# Reshaping a minibinder against a CbrC family protein

The surface that the binder covered had two neighbouring parts. One was a stretch of loop bearing a tyrosine, an arginine and a glutamate. The other was a largely helical patch where aspartates sat beside a tyrosine and a leucine. Both belonged to our target, a bacterial CbrC family protein.

Target sequence: MNPPLPLFRYHPEPLASGSIEASATTCQCCGKARGYVYTGSPYSRHELPPGSLCPWCIADGSGAARYEASFSDDYPLLDAGVAADIVTEVCERTPGYTA

Starting binder, 88 residues: QSLGNLSDEEIEENFIKFLDLLLNGEFPDDDDPITKQAKKHSEWAYHFYKKYKENGGDPKSLAAKNFRLHLKRLIRYVKKILRRKEKQ

The predicted pose of the binder on its target:
Amino acid sequence: MNPPLPLFRYHPEPLASGSIEASATTCQCCGKARGYVYTGSPYSRHELPPGSLCPWCIADGSGAARYEASFSDDYPLLDAGVAADIVTEVCERTPGYTA
Amino acid sequence: QSLGNLSDEEIEENFIKFLDLLLNGEFPDDDDPITKQAKKHSEWAYHFYKKYKENGGDPKSLAAKNFRLHLKRLIRYVKKILRRKEKQ
Repeated sequence: MNPPLPLFRYHPEPLASGSIEASATTCQCCGKARGYVYTGSPYSRHELPPGSLCPWCIADGSGAARYEASFSDDYPLLDAGVAADIVTEVCERTPGYTA
Repeated sequence: QSLGNLSDEEIEENFIKFLDLLLNGEFPDDDDPITKQAKKHSEWAYHFYKKYKENGGDPKSLAAKNFRLHLKRLIRYVKKILRRKEKQ
């Protein structure tokens, strides 16, 4: 049985928003197919297609660490003056709303 | 006339000229978080722009999509930086 979806403090309903969807696709980061993928394009210097990473690798920071990636829009937080290290933590561990 | 009045399509079509203007114009504060992100996205947008052109300019390619992704963020940061300069 697959583990439950991670909880995302700053995006609590990612299935309802469409940022995460059911998929048999193997996560490029962990090599596991746990039944869900992130539907957006990661912000990275690596070519990571939509659906290539699972929400578990977003939540635990491994996707960010492996691919120098972030998953949320940092502009509103930076523009509001949120401390840069807090912005980084949020964006590296939270699936963003997709286009 | 500021670059903020150009459409995303016009900036995309003139990206190398746009990037040259940004790099030669010197960002106002290297420690400013908006400036740091603008520099990062300019480098990543350029990286994917080169791949996109090497792929024959296919607008549906992954390289083209990543170029536009980083360009979109870059444009917002640049507009913020330009507004700050105009008020000074």

The binder's second and third helices faced the target. We compared each mutant with the running best, the strongest predicted design up to that point. Every structure and outcome here was computed, and none was measured in an assay.

## H41Y

With H41Y, the binder was expected to bind more tightly. Binder His41, on the second helix, had only grazed target Tyr43. The tyrosine rested against that ring and against target Asp74, to which it also hydrogen-bonded. Its longer reach probably let it link the two parts of the site.

Elsewhere, binder Tyr77 gained a hydrogen bond to the backbone of target Tyr75, while binder Arg73 lost its salt bridge to target Asp73. We carried the swap forward.

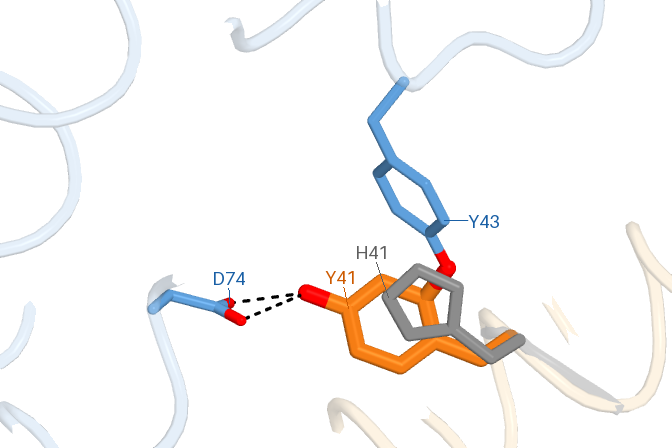
H41Y beside target Tyr43 and Asp74, with the old side chain gray, the new one orange and target residues blue. Dashes in these pictures mark polar contacts in a single prediction; the description keeps to bonds found in a majority of the models.

## H47D

Predicted affinity was essentially unaltered by H47D. On the second helix, binder His47 had just brushed target Arg45, and so did the aspartate. We might have expected opposite charges to pair, but no salt bridge appeared. Binder Leu69 picked up a contact with target Ser41, and the running best stayed as it was.

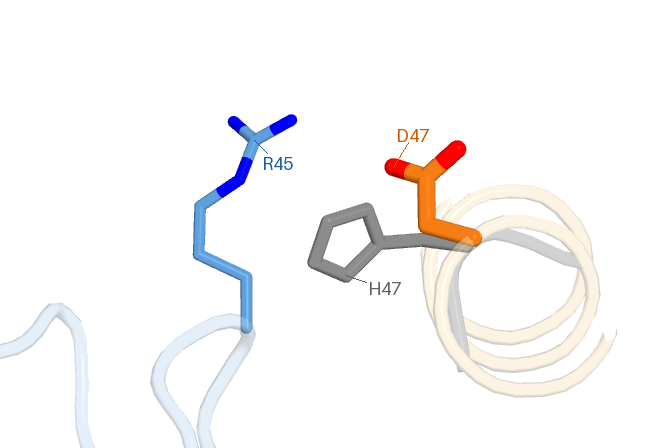
H47D near target Arg45.

## Y41F, L62I and Y77V

Against the running best, Y41F with L62I and Y77V likely lost on binding by a wide margin. The mutant could not be placed reliably, so we had only the old contacts to reason from.

Binder Tyr41 and Tyr77 had both hydrogen-bonded to target Asp74, which the side chains of phenylalanine and valine cannot do. Binder Leu62, on the third helix, had rested on target Glu47 and Pro49, where isoleucine might fit differently. Any of these changes could have mattered, and we kept none.

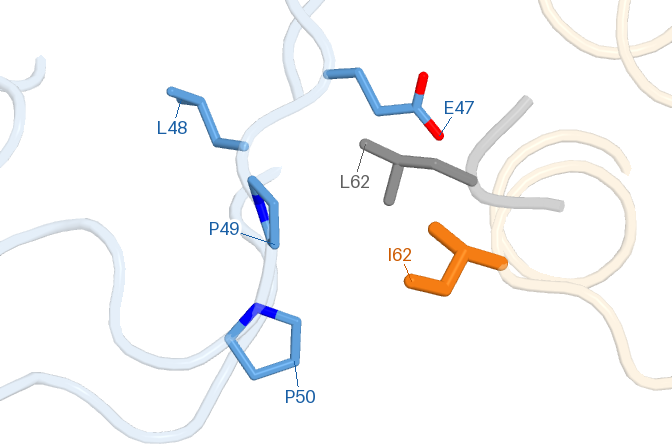
L62I beside target Glu47, Leu48, Pro49 and Pro50.

## I34V, R73I and Y77Q

The mutant with I34V, R73I and Y77Q was predicted to badly underperform the running best, and it too lacked a dependable binding position. Binder Ile34, on the second helix, had touched target Tyr75 and Leu78, and valine offered less reach. On the third helix, isoleucine put a purely nonpolar group where Arg73 had lain against target Tyr43, near the aspartates. Glutamine could still hydrogen-bond, but lacked the ring that binder Tyr77 had set against target Tyr75. The causes were inseparable, and the set was dropped.

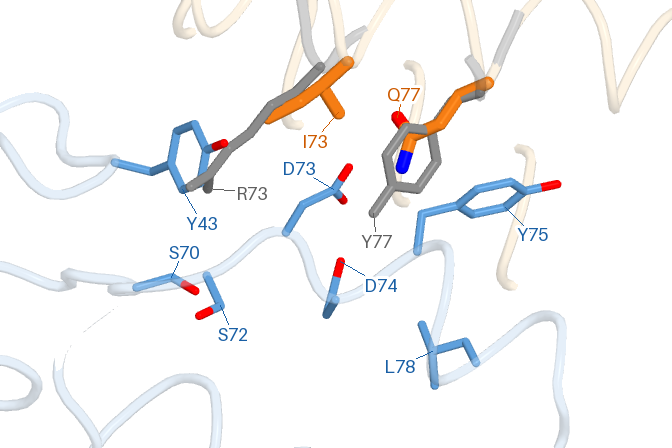
R73I and Y77Q among target residues including Tyr43, Asp73, Asp74 and Tyr75.

## L62I, L69E and Y77W

For L62I, L69E and Y77W, the forecast was a much looser binder, again with no trustworthy arrangement on the target. Besides altering binder Leu62, this mutant put a charge in place of Leu69, which had leaned on target Tyr43 from the third helix. Tryptophan kept binder position 77 aromatic, but was bulkier and had no hydroxyl for target Asp74. Each was a plausible cost, and we left all three behind.

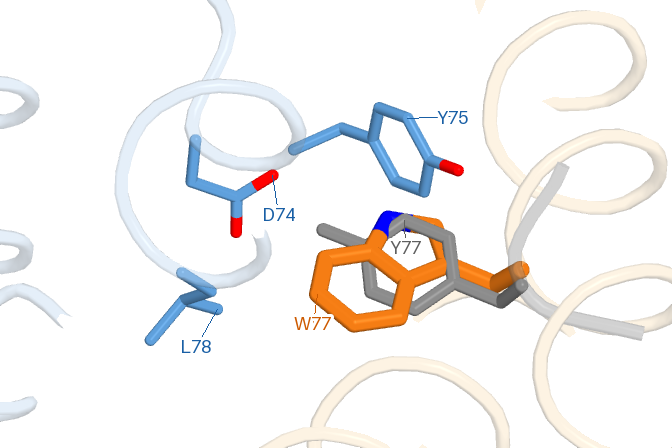
Y77W beside target Asp74, Tyr75 and Leu78.

## L62Y, R73Y and Y77W

With L62Y, R73Y and Y77W, the binder was expected to bind far less tightly. Large rings replaced the binder side chains that had met target Pro49, Tyr43 and Tyr75, respectively. They may have crowded the third helix's contact face, but without a credible complex we could not tell. The running best stood.

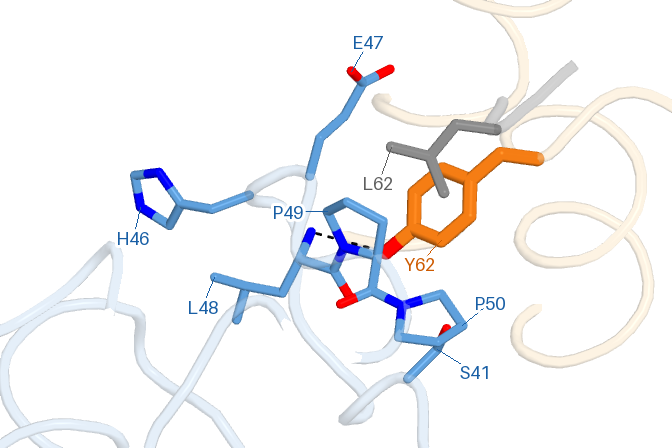
L62Y near target His46, Glu47, Leu48 and Pro49.

## Q37Y, Y41W and N66D

Predicted affinity was severely compromised by Q37Y, Y41W and N66D, and the mutant's placement was uncertain. Binder Gln37, on the second helix, had hydrogen-bonded to target Asp74 and touched Leu78. A rigid tyrosine might have fitted poorly there, one turn from the enlarged ring at binder position 41. Binder Asn66, on the third helix, had made no lasting target contact. We could not single out a cause, and discarded the set.

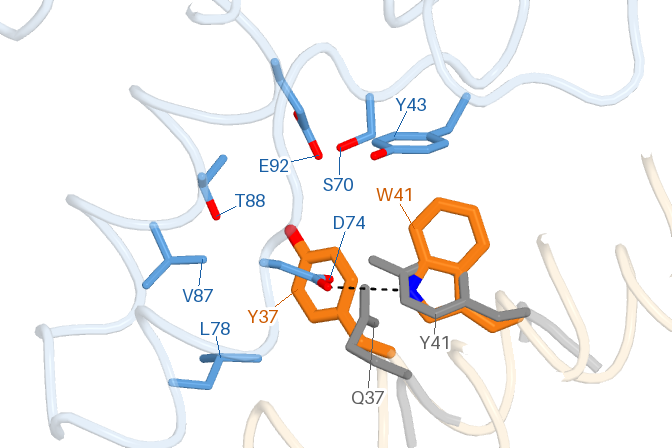
Q37Y and Y41W near target Tyr43, Asp74 and Leu78.

## I34F

Against the running best, I34F likely won on binding. Binder Ile34 had lain against target Tyr75 and Leu78. Phenylalanine kept those contacts and extended to target Asp79, suggesting that this partly nonpolar patch had room for a broader side chain. Binder Arg73 also recovered its salt bridge to target Asp73. This mutant became the running best.

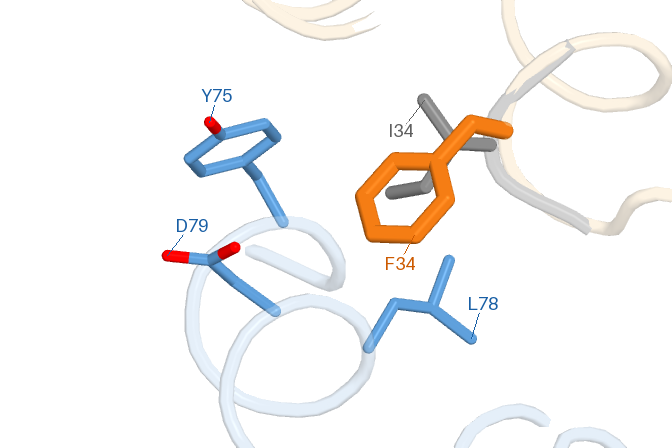
I34F beside target Tyr75, Leu78 and Asp79.

## F34D

The F34D mutant was predicted to underperform the running best. Where the binder's ring had spanned target Tyr75, Leu78 and Asp79, aspartate scarcely reached Leu78. The likely costs were lost nonpolar surface and a negative charge near target Asp79. Phe34 stayed.

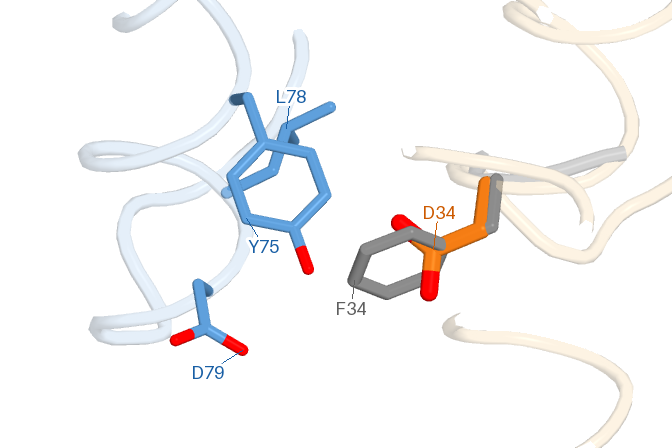
F34D beside target Tyr75, Leu78 and Asp79.

## F34Y, Y41W and W44Y

For F34Y, Y41W and W44Y, the forecast was binding on par with the running best. Binder Tyr34 still touched target Tyr75 and Leu78, and added hydrogen bonds to Asp79 and the Leu78 backbone. Binder Trp41 touched target Tyr43 and preserved the hydrogen bond to Asp74, so tryptophan could be accommodated here. Binder Tyr44, also on the second helix, kept its predecessor's contacts with target Ser44 and Arg45, reached Tyr43 and hydrogen-bonded to the Glu68 backbone.

Elsewhere, binder Leu69 met target Ser41 and binder Tyr77 settled against target Asp74, but binder Ala63 lost its backbone hydrogen bond to target Glu47. Gains and losses may have cancelled, and we did not adopt the set.

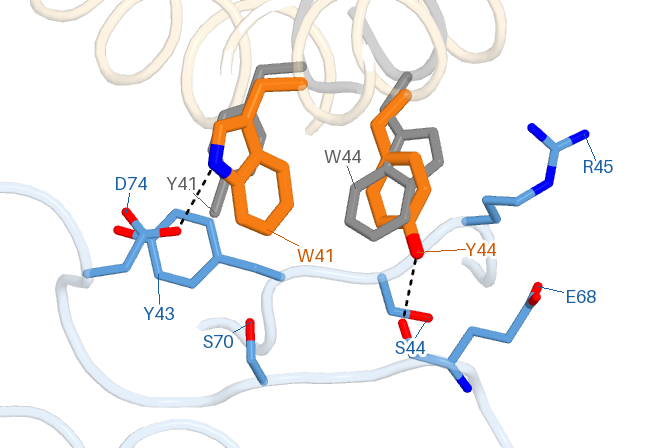
W44Y and Y41W near target Tyr43, Ser44, Arg45, Glu68 and Asp74.

## Q37Y, Y77D and K80H

With Q37Y, Y77D and K80H, the binder was expected to bind much less tightly, and no convincing complex emerged. Binder Gln37 and Tyr77 had both hydrogen-bonded to target Asp74. Now one was a bulky ring and the other a carboxylate that could repel that aspartate. Histidine also replaced binder Lys80, the third-helix salt-bridge partner of target Asp79. These effects could not be separated, and the running best remained.

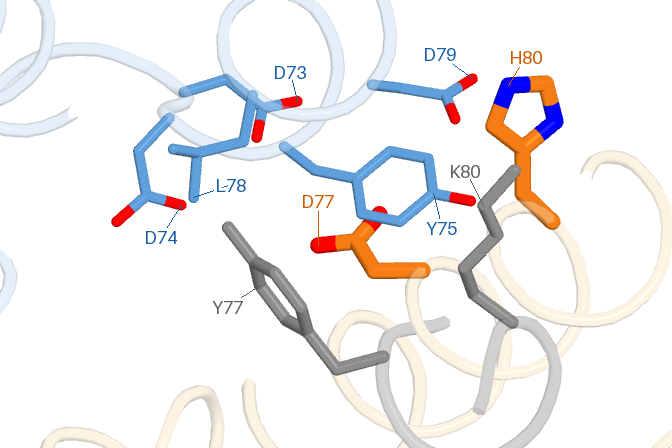
Y77D and K80H, with the mutant laid onto the earlier design's pose, near target Asp74, Tyr75 and Asp79.

## P33A, Q37M and R73Q

Predicted affinity improved with P33A, Q37M and R73Q. On the second helix, binder Ala33 sat against target Leu78, which proline had hardly touched. Binder Met37 traded glutamine's hydrogen bond to target Asp74 for simple packing. Binder Gln73 stayed against target Tyr43 and hydrogen-bonded to Asp73, giving up arginine's salt bridges to Asp73 and Asp74 and its bond to the Ser72 backbone. Meanwhile, binder Leu69 gained contact with target Ser41, and binder Phe34 lost contact with target Tyr75.

Perhaps a closer fit outweighed the lost charge pairing, though no single swap could take the credit. All three went forward.

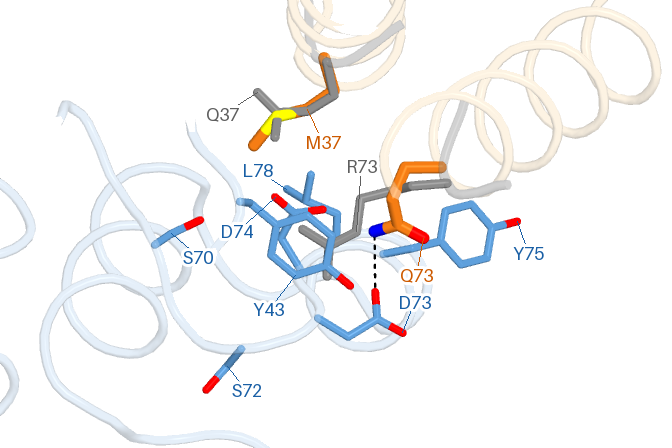
R73Q and Q37M near target Tyr43, Asp73, Asp74 and Leu78.

## D8Q, K60N and I81L

Against the running best, D8Q with K60N and I81L likely won on binding. These binder positions lay in the first helix, a loop and the third helix, and none held a steady target contact before or after. Binder Tyr41 regained its packing against target Tyr43, but the contacts did not explain how these swaps helped. The mutant became the running best.

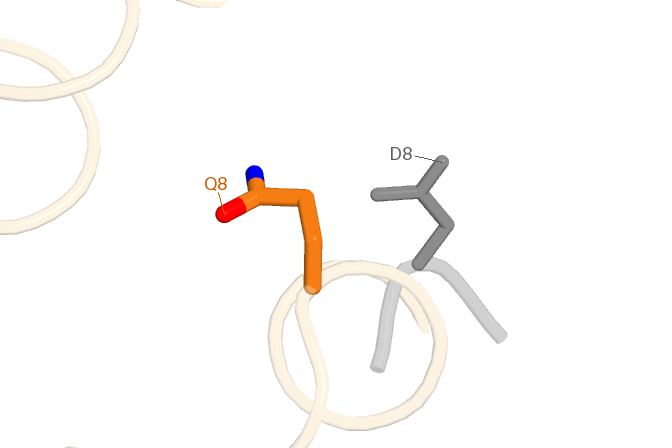
D8Q, with the old binder laid onto the new pose and no target residue close enough to draw.

## S42G

The S42G mutant's predicted binding paralleled the running best. Neither serine nor glycine at this second-helix position engaged the target. The neighbouring binder Glu43 formed a salt bridge with target Arg45, without evident benefit, and we retained serine.

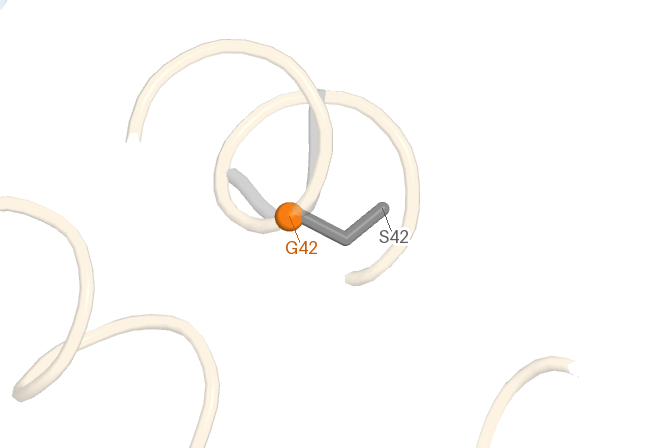
S42G, with no target residue close enough to draw.

## L82I

For L82I, the forecast was a binder about level with the running best. This conservative third-helix swap made no persistent target contact in either form, which probably explained the small effect. Leu82 stayed.

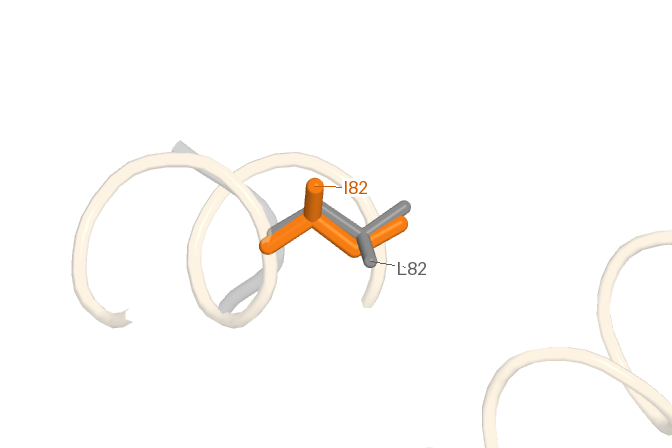
L82I, with no target residue near enough to appear.

## F18Y, D30E and R68I

With F18Y, D30E and R68I, the binder was expected to bind about as tightly. These positions, in its first helix, a loop and its third helix, had no regular partners on the target before or after. We kept the running best.

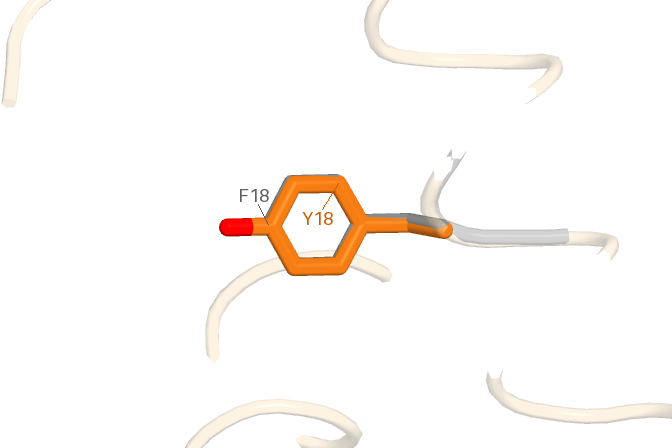
F18Y, with no target residue close enough to show.

## K80H

Predicted affinity was about the same with K80H alone. Binder Lys80 had rested on target Tyr75 and paired with Asp79. Histidine kept the Tyr75 contact and lost the salt bridge, which therefore seemed dispensable. That also cast suspicion on Q37Y and Y77D in the earlier mutant containing this swap. Lysine stayed.

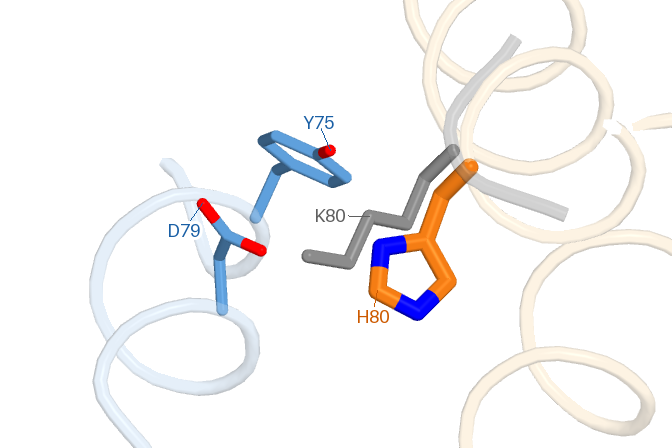
K80H beside target Tyr75 and Asp79.

## R68I, K80H and K87A

Against the running best, R68I with K80H and K87A likely tied on binding. Binder His80 again touched target Tyr75 without lysine's salt bridge to Asp79. The other two swaps, also on the third helix, involved no steady target contact. None was carried forward.

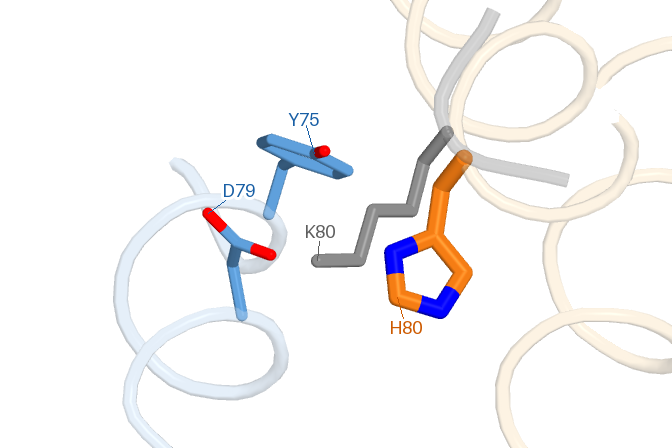
K80H from this mutant, beside target Tyr75 and Asp79.

## What the target asked of a binder

The overall best carried D8Q, P33A, I34F, Q37M, H41Y, K60N, R73Q and I81L. It was predicted to bind far better than the start, with a confidently modelled interface.

Final sequence: QSLGNLSQEEIEENFIKFLDLLLNGEFPDDDDAFTKMAKKYSEWAYHFYKKYKENGGDPNSLAAKNFRLHLKQLIRYVKKLLRRKEKQ

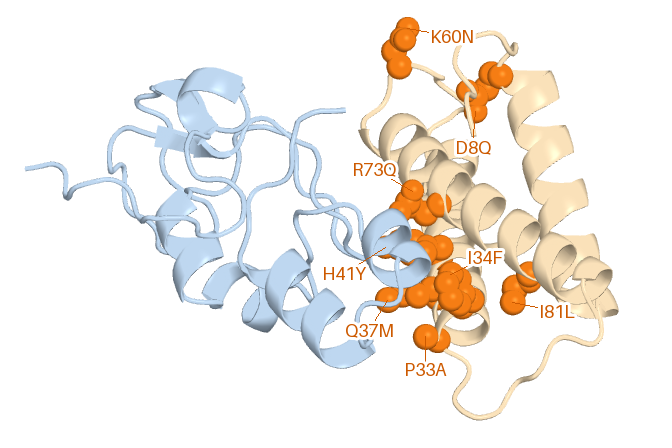
The whole final complex, with the target pale blue, the binder pale orange and side chains that differ from the start as orange spheres.

The clearest lessons came from single swaps on the binder's second helix. The predictions favored an aromatic hydrogen-bond donor at position 41, between target Tyr43 and Asp74, and a broad ring at position 34, over target Leu78. Binder Trp44, Phe48 and Leu62 covered the target loop from Tyr43 to Pro49, while binder Leu69 and His70 met target Tyr43.

The predictions also favored keeping binder Tyr77 against target Asp74 and Tyr75. Every mutant that replaced it fared far worse, although it was never changed alone. Flexible, neutral Met37 and Gln73 suited the acidic patch as part of a set. Binder Arg76 still paired with target Asp73, but the salt bridge from Lys80 appeared optional.

The predictions argued against aspartate at binder position 34 and, less firmly because other swaps came along, against tyrosine at 37 or replacing Leu62 or Leu69. Overall, they favored well-fitting rings and nonpolar side chains, with hydrogen bonds directed at the target's aspartates.